Q: The target is a nucleotidyltransferase from Bacteroidota: MSYIDSHIDSINALCIKYNVNSLHVFGSAVTDRFNEDSDIDFLVVFESPVKYDYFNNYFDFKYALEDLLKRNIDLVEMKSIRNKYFLNEVNATKRKIYGN

The starting binder is an antibody Fv: VH: EVQLVQSGAEVKKPGASVKVSCKASGYTFTNQFIHWVRQAPGQGLEWIGGILTGIGETFYRRKFQGRVTMTADTSTSTVYMELSSLRSEDTAVYYCAREGKGSHFAFAYWGQGTLVTVSS VL: DVQVTQSPSSLSASVGDRVTITCRSSQSLELFPGRNMLSWYLHKPGKAPQLLIYEASKRASGVPDRFSGSGSGTDFTLTISSLQPEDFATYYCQQLYRAQLTFGQGTKVEIK

The two are predicted to dock like this:
Amino acid sequence: MSYIDSHIDSINALCIKYNVNSLHVFGSAVTDRFNEDSDIDFLVVFESPVKYDYFNNYFDFKYALEDLLKRNIDLVEMKSIRNKYFLNEVNATKRKIYGN
Amino acid sequence: EVQLVQSGAEVKKPGASVKVSCKASGYTFTNQFIHWVRQAPGQGLEWIGGILTGIGETFYRRKFQGRVTMTADTSTSTVYMELSSLRSEDTAVYYCAREGKGSHFAFAYWGQGTLVTVSS
Amino acid sequence: DVQVTQSPSSLSASVGDRVTITCRSSQSLELFPGRNMLSWYLHKPGKAPQLLIYEASKRASGVPDRFSGSGSGTDFTLTISSLQPEDFATYYCQQLYRAQLTFGQGTKVEIK
Repeated sequence: MSYIDSHIDSINALCIKYNVNSLHVFGSAVTDRFNEDSDIDFLVVFESPVKYDYFNNYFDFKYALEDLLKRNIDLVEMKSIRNKYFLNEVNATKRKIYGN
Repeated sequence: EVQLVQSGAEVKKPGASVKVSCKASGYTFTNQFIHWVRQAPGQGLEWIGGILTGIGETFYRRKFQGRVTMTADTSTSTVYMELSSLRSEDTAVYYCAREGKGSHFAFAYWGQGTLVTVSS
Repeated sequence: DVQVTQSPSSLSASVGDRVTITCRSSQSLELFPGRNMLSWYLHKPGKAPQLLIYEASKRASGVPDRFSGSGSGTDFTLTISSLQPEDFATYYCQQLYRAQLTFGQGTKVEIK
């Protein structure tokens, strides 16, 4: 968390640029075991895709986060989650970074 | 492990449509794209487009825009690619493919391929 | 669309030879400093393509050390340091530019 918090202004700027409605972090990044080798898991909700190219927007945002945070990013779209057990775990551990 | 198993060969007449399936297994539901790539006889590889399976968002190569439709059935973990208004130059082996973890737009997993023949 | 061109179109080589294949893009593939969105594949008839290299120089899991990738921007190279019998195949570079994927026309590596 402290690593992510130190980049919060830059992360928020990327969220605005790439049409993000909300962004949460979950998984190892919310634990004391987070280190330089840890992936960061983000849960994202994008604004309506009518206004932008979804494919470019999704991957450009993911790449920008990886460049900013210097590690692999798992970017999970909330609407894509179908497993109720996984959804419950995400909701139990997630922390808001940006948005509503 | 990760497996992509495609439907069998198809023979179609010009002007018809073809729908190829790709059943995924060996991984849990994730926020993953499935892509389609084809190879016509004597030609190189050609990317057609991709779909984010959980929500059905699609992106097609511009030359296929208007002729290709990709869909996903999450209950069966199956992606479909439909190509319409077929012509002889659409005769090709069609592959579905998935990115490797951390290897954006680099396809680590491939289906076995589906031969589609368009002939009068 | 951004074009990518491979060179040569084909080559003949013997087992043990060093083989070099080049790929040139009409636009820079450097997304961020040090991250170039170019991949290399091996393809044999009747088989699915096999990923060798991604992001210009990163070897895919299970790919032997004899395969290496280098280059940045618009010019990229695949090197096979000591050609093995299983390496006779067609090789493709694949670029990503603004979410459009394009393969090179291929390089056929044949036995001399």

Where do they meet?

A: Mostly on a helical surface of the target that carries Y54, F55, Y58, F59 and Y63, and on a stretch from L75 to R82. Target residues have no prefix, while H: and L: mark the binder's heavy and light chains, each numbered sequentially. All structures and changes in binding described here are computed, not measured.

Q: What happens with H:N31Y, H:E57L and L:L31V together?

A: Predicted affinity decreases, so the start remains the running best. There, H:N31 hydrogen-bonds to S80 and the backbone of L75, H:E57 lies against Y54, and L:L31 touches Y63. The variant cannot be placed reliably on the target, so its contacts offer no explanation.

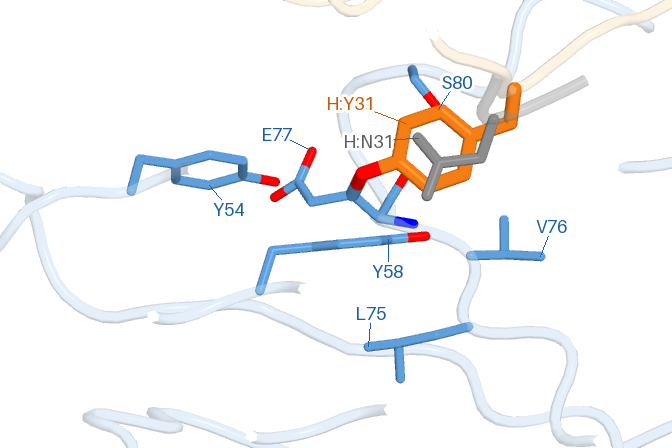
H:N31Y near L75, V76, E77 and S80, with the old side chain gray, the new one orange and target residues blue. Only one of the repeated predictions is pictured each time, with dashes for its possible hydrogen bonds; the description keeps to bonds found in a majority of the models.

Q: And H:E57V alone?

A: It ranks about level with the start and is not kept. Valine rests against Y54 as glutamate does, which suggests that this CDR-H2 contact does not need a negative charge.

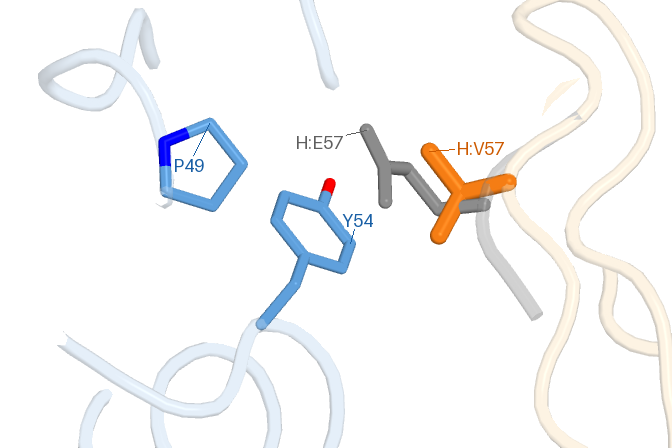
H:E57V with target P49 and Y54.

Q: What about H:L52H, in the same loop?

A: Predicted affinity increases greatly, and this becomes the running best. Leucine contacts only Y54, whereas histidine reaches E77 too. Its polar ring plausibly suits a spot between an aromatic and an acidic residue. CDR-H1 also gains: the H:T30 backbone hydrogen-bonds to S80, and H:F33 meets Y54.

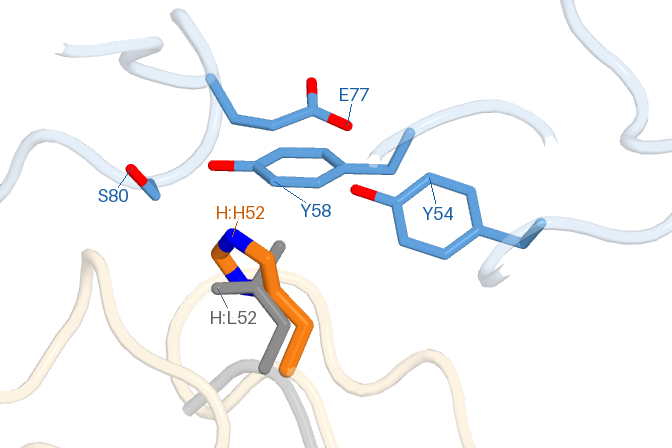
H:L52H among target Y54, Y58, E77 and S80.

Q: How does H:E57I with L:L96W and L:R98T compare?

A: It ranks far lower and is dropped. In the running best, H:E57 touches V50 and Y54, L:R98 grazes N56, and L:L96 has no stable target contact. No dependable pose emerges for the variant. Tryptophan might crowd CDR-L3, but that is conjecture.

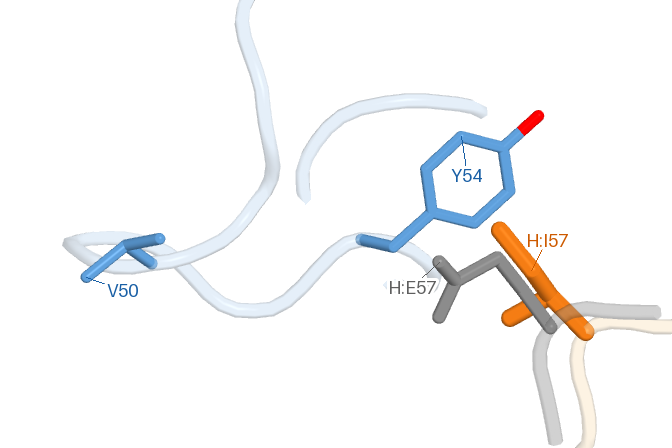
H:E57I beside target V50 and Y54.

Q: What does L:L31S do?

A: Predicted affinity decreases, so leucine stays. It sits against Y63 from CDR-L1, while the small, polar serine holds no lasting contact. New contacts elsewhere, including H:E99 with F59 and L:E55 with Y63, apparently fail to make up for the lost hydrophobic cover.

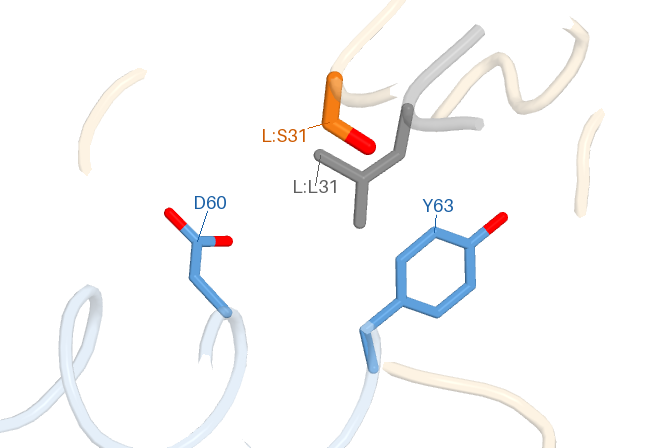
L:L31S with target D60 and Y63.

Q: Suppose H:I55K, H:F59L and H:F105I are combined?

A: The variant ranks lower and is set aside. Lysine keeps isoleucine's contacts with Y54 and E77 but loses K79, perhaps through charge repulsion. H:L59 still meets F55, and H:I105 retains F55 and F59, adding a backbone hydrogen bond to Y63. Nearby, H:H104 loses its packing against K62 and Y63. No single substitution can be blamed.

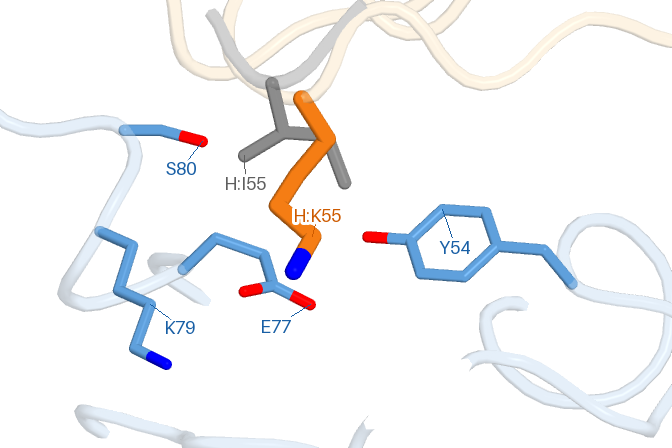
H:I55K near target Y54, E77, K79 and S80.

Q: And H:F105L by itself?

A: It ranks higher and joins H:L52H in the running best. Leucine at this CDR-H3 position contacts F55 and F59 just as phenylalanine does, so a ring seems unnecessary. L:R98 gains a salt bridge to D60, while packing is lost between H:H104 and K62 and between L:A99 and N56. The smaller side chain may let the loops settle differently.

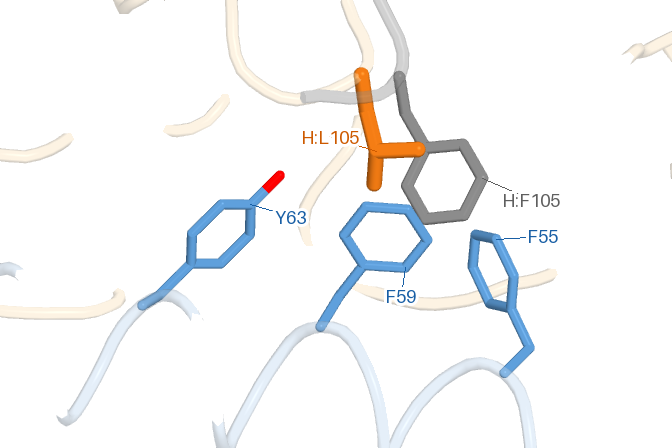
H:F105L with target F55, F59 and Y63.

Q: What is the effect of L:L96T?

A: Predicted affinity is essentially unchanged, and the running best stands. Leucine has no steady hold on the target, and threonine only brushes Y63. H:E99 gains a salt bridge to K62 as L:L101 loses F55, changes that may offset each other.

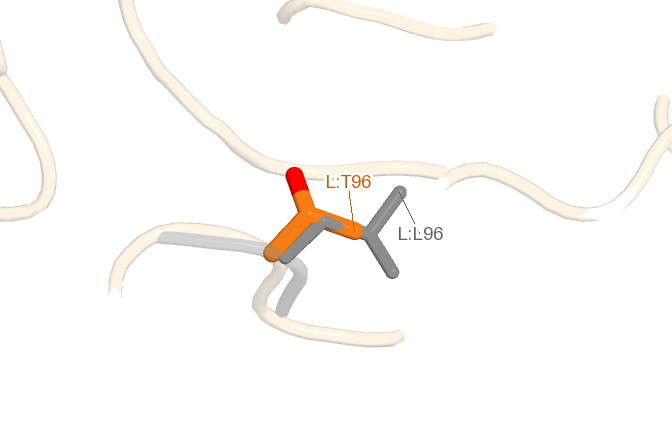
L:L96T, with no target residue close enough to be drawn.

Q: How about H:F33I, H:L105I and L:F32V?

A: Predicted affinity decreases sharply, and none is kept. H:F33 spans Y54, F55, Y58 and F59, but isoleucine reaches only F55 and F59. L:F32 covers Y63, A64 and D67, but valine retains only D67. H:I105 trades F55 for Y63, and H:H104 loses its hydrogen bond to E66. Removing the broad rings is a likely cause, though the substitutions are not separated.

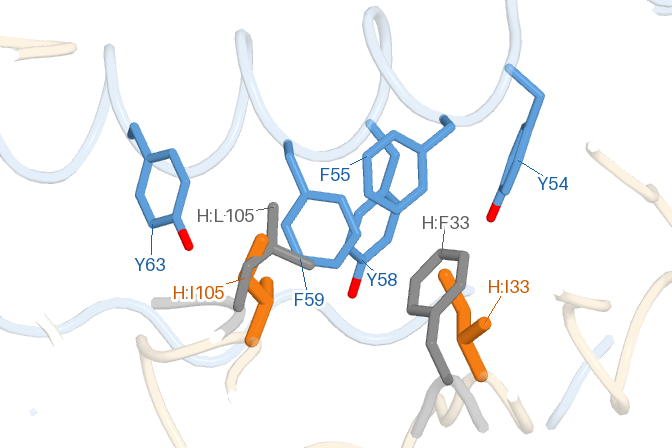
H:F33I and H:L105I with target Y54, F55, Y58, F59 and Y63.

Q: What comes of H:H104G, H:L105V and L:L96T?

A: Predicted affinity increases, and all three enter the running best. Glycine gives up histidine's hydrogen bonds to Y63 and E66 and merely skims F59 and Y63. Valine keeps F55 and F59, and its backbone now bonds to Y63, which L:T96 just grazes. Since L:L96T alone is neutral, the CDR-H3 pair may be responsible, perhaps by easing the loop's fit, but neither is isolated.

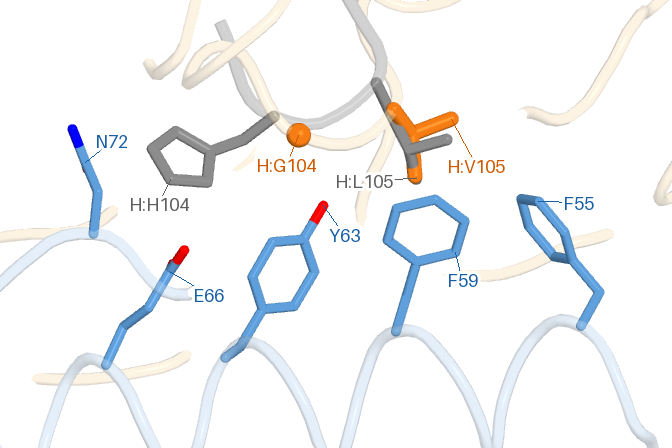
H:L105V and H:H104G near target F55, F59, Y63 and E66.

Q: Where does H:T30Y rank?

A: About level with the running best, so threonine stays. Threonine hydrogen-bonds with S80 and lies against S80 and R82. Tyrosine keeps that packing, adds I81 and bonds to the backbone of N83 instead of S80, which looks like an even trade.

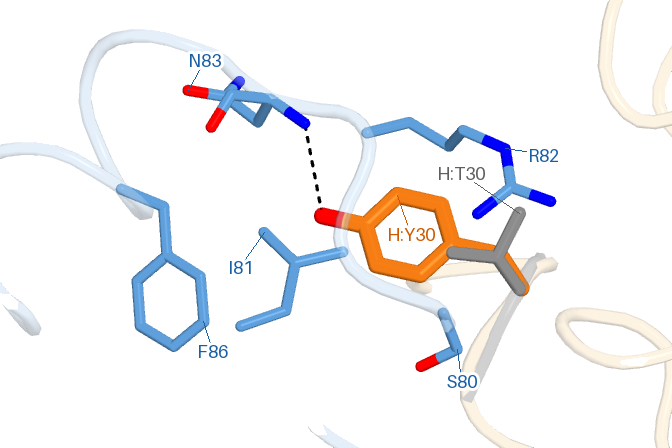
H:T30Y beside target S80, I81, R82 and N83.

Q: And H:F59E?

A: Predicted affinity hardly moves, and the substitution is not adopted. Glutamate preserves the contact with F55, although it brings a like charge near D53. H:T30 also loses R82, and L:L101 loses F55. The contacts do not explain why this is tolerated.

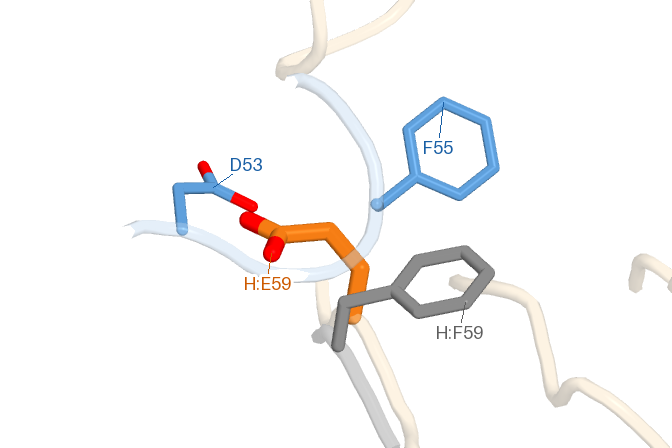
H:F59E with target D53 and F55.

Q: What if H:T30Y comes with H:H35A and H:G54W?

A: That variant ranks far lower and is discarded. Its position on the target is uncertain. In the running best, H:H35 touches F55 and the H:G54 backbone hydrogen-bonds to R82. As H:T30Y alone is tolerated, suspicion falls on a gap left by alanine or crowding by tryptophan, possibly against the new tyrosine.

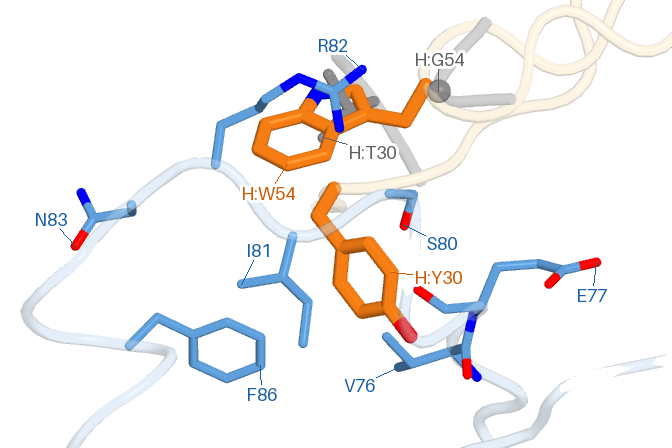
H:T30Y and H:G54W laid onto the earlier design's pose, near target E77, S80, I81 and R82.

Q: How does H:T30S fare?

A: It ranks about the same, leaving the running best in place. Serine keeps the hydrogen bonds with S80 but not threonine's packing against S80 and R82, while H:N31 gains a bond to S80. Threonine's methyl group appears dispensable here.

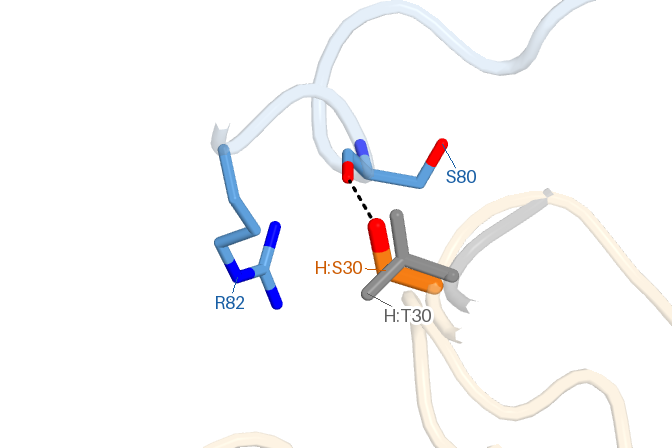
H:T30S with target S80 and R82.

Q: And H:T30S together with H:G104A and L:L101I?

A: Predicted affinity decreases, so these are left behind. This time serine has no stable target contact. Alanine skims Y63 but no longer F59, H:E99 also loses F59, and L:I101 keeps leucine's contact with F55. The added methyl in CDR-H3 or the altered branching in CDR-L3 may shift the binder, but their effects cannot be told apart.

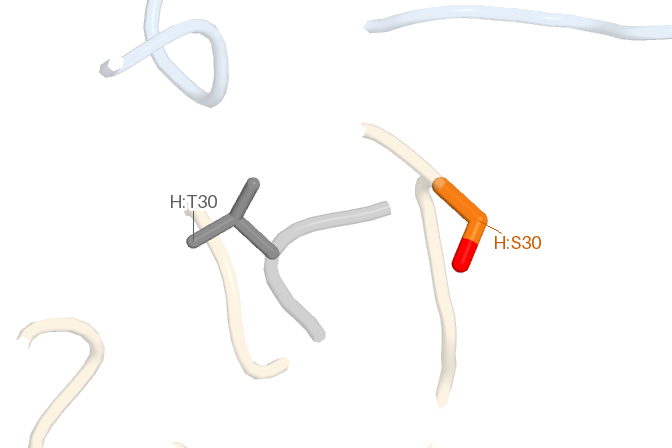
H:T30S with the old binder laid onto the new pose and no target residue close enough to be drawn.

Q: What about L:F32L, L:M37R and L:A99S?

A: The variant ranks lower and is not kept. L:L32 holds Y63 and D67 but loses A64, and neighboring L:L31 moves from Y63 to D60. Arginine keeps methionine's contact with Y63 and adds a salt bridge to D60, while serine adds a hydrogen bond to D53. These polar gains may not repay the disturbed packing around Y63.

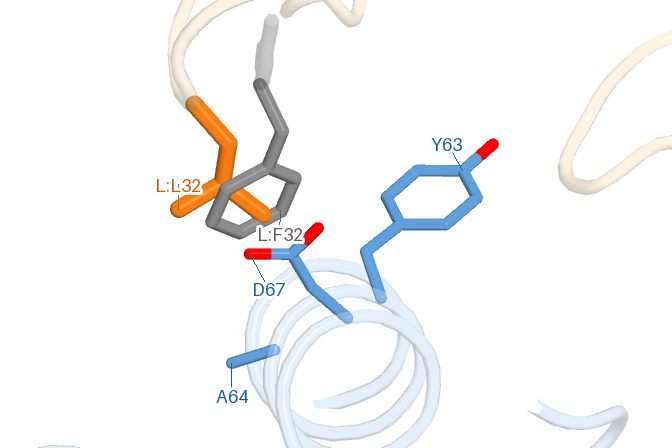
L:F32L beside target Y63, A64 and D67.

Q: Which design ranks highest overall?

A: The one carrying H:L52H, H:H104G, H:F105V and L:L96T relative to the start. Its predicted affinity is far higher than the start's, and its interface is modelled with confidence.

Its sequence is: VH: EVQLVQSGAEVKKPGASVKVSCKASGYTFTNQFIHWVRQAPGQGLEWIGGIHTGIGETFYRRKFQGRVTMTADTSTSTVYMELSSLRSEDTAVYYCAREGKGSGVAFAYWGQGTLVTVSS VL: DVQVTQSPSSLSASVGDRVTITCRSSQSLELFPGRNMLSWYLHKPGKAPQLLIYEASKRASGVPDRFSGSGSGTDFTLTISSLQPEDFATYYCQQTYRAQLTFGQGTKVEIK

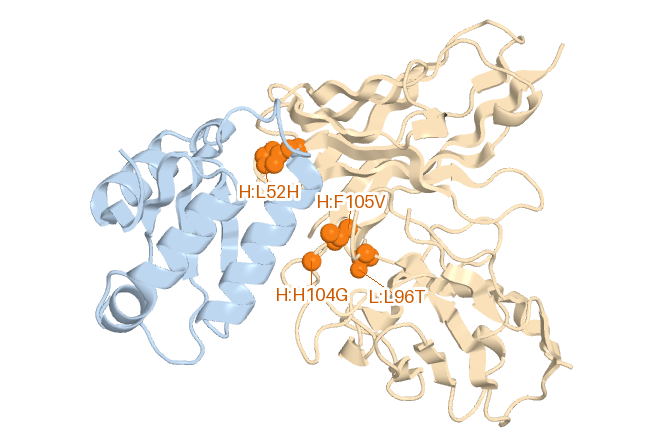
The whole final complex, with the target pale blue, the binder pale orange and side chains that differ from the start as orange spheres.

Q: What does this target want from a binder?

A: The predictions favor close cover of its aromatic helical surface. That means a broad ring at H:F33 across Y54, F55, Y58 and F59, and hydrophobic side chains at L:L31, L:F32 and L:M37 around Y63. The clearest single preference is for H:H52, a polar ring against Y54 and E77. Facing F55 and F59, they favor a compact aliphatic residue, either H:L105 or H:V105 alongside H:G104. Salt bridges from L:R35 to E66 and L:R98 to D60 accompany this core, as do backbone hydrogen bonds from H:T30 to S80, H:G54 to R82 and L:A99 to N56.

Positions H:30, H:57, H:59 and L:96 tolerate the single substitutions tried. The predictions argue against serine at L:31 and, less certainly because the evidence comes from combinations, against shrinking H:F33 or L:F32 or putting large aromatics at H:31, H:54 or L:96. Extra polar contacts do not by themselves ensure higher predicted affinity.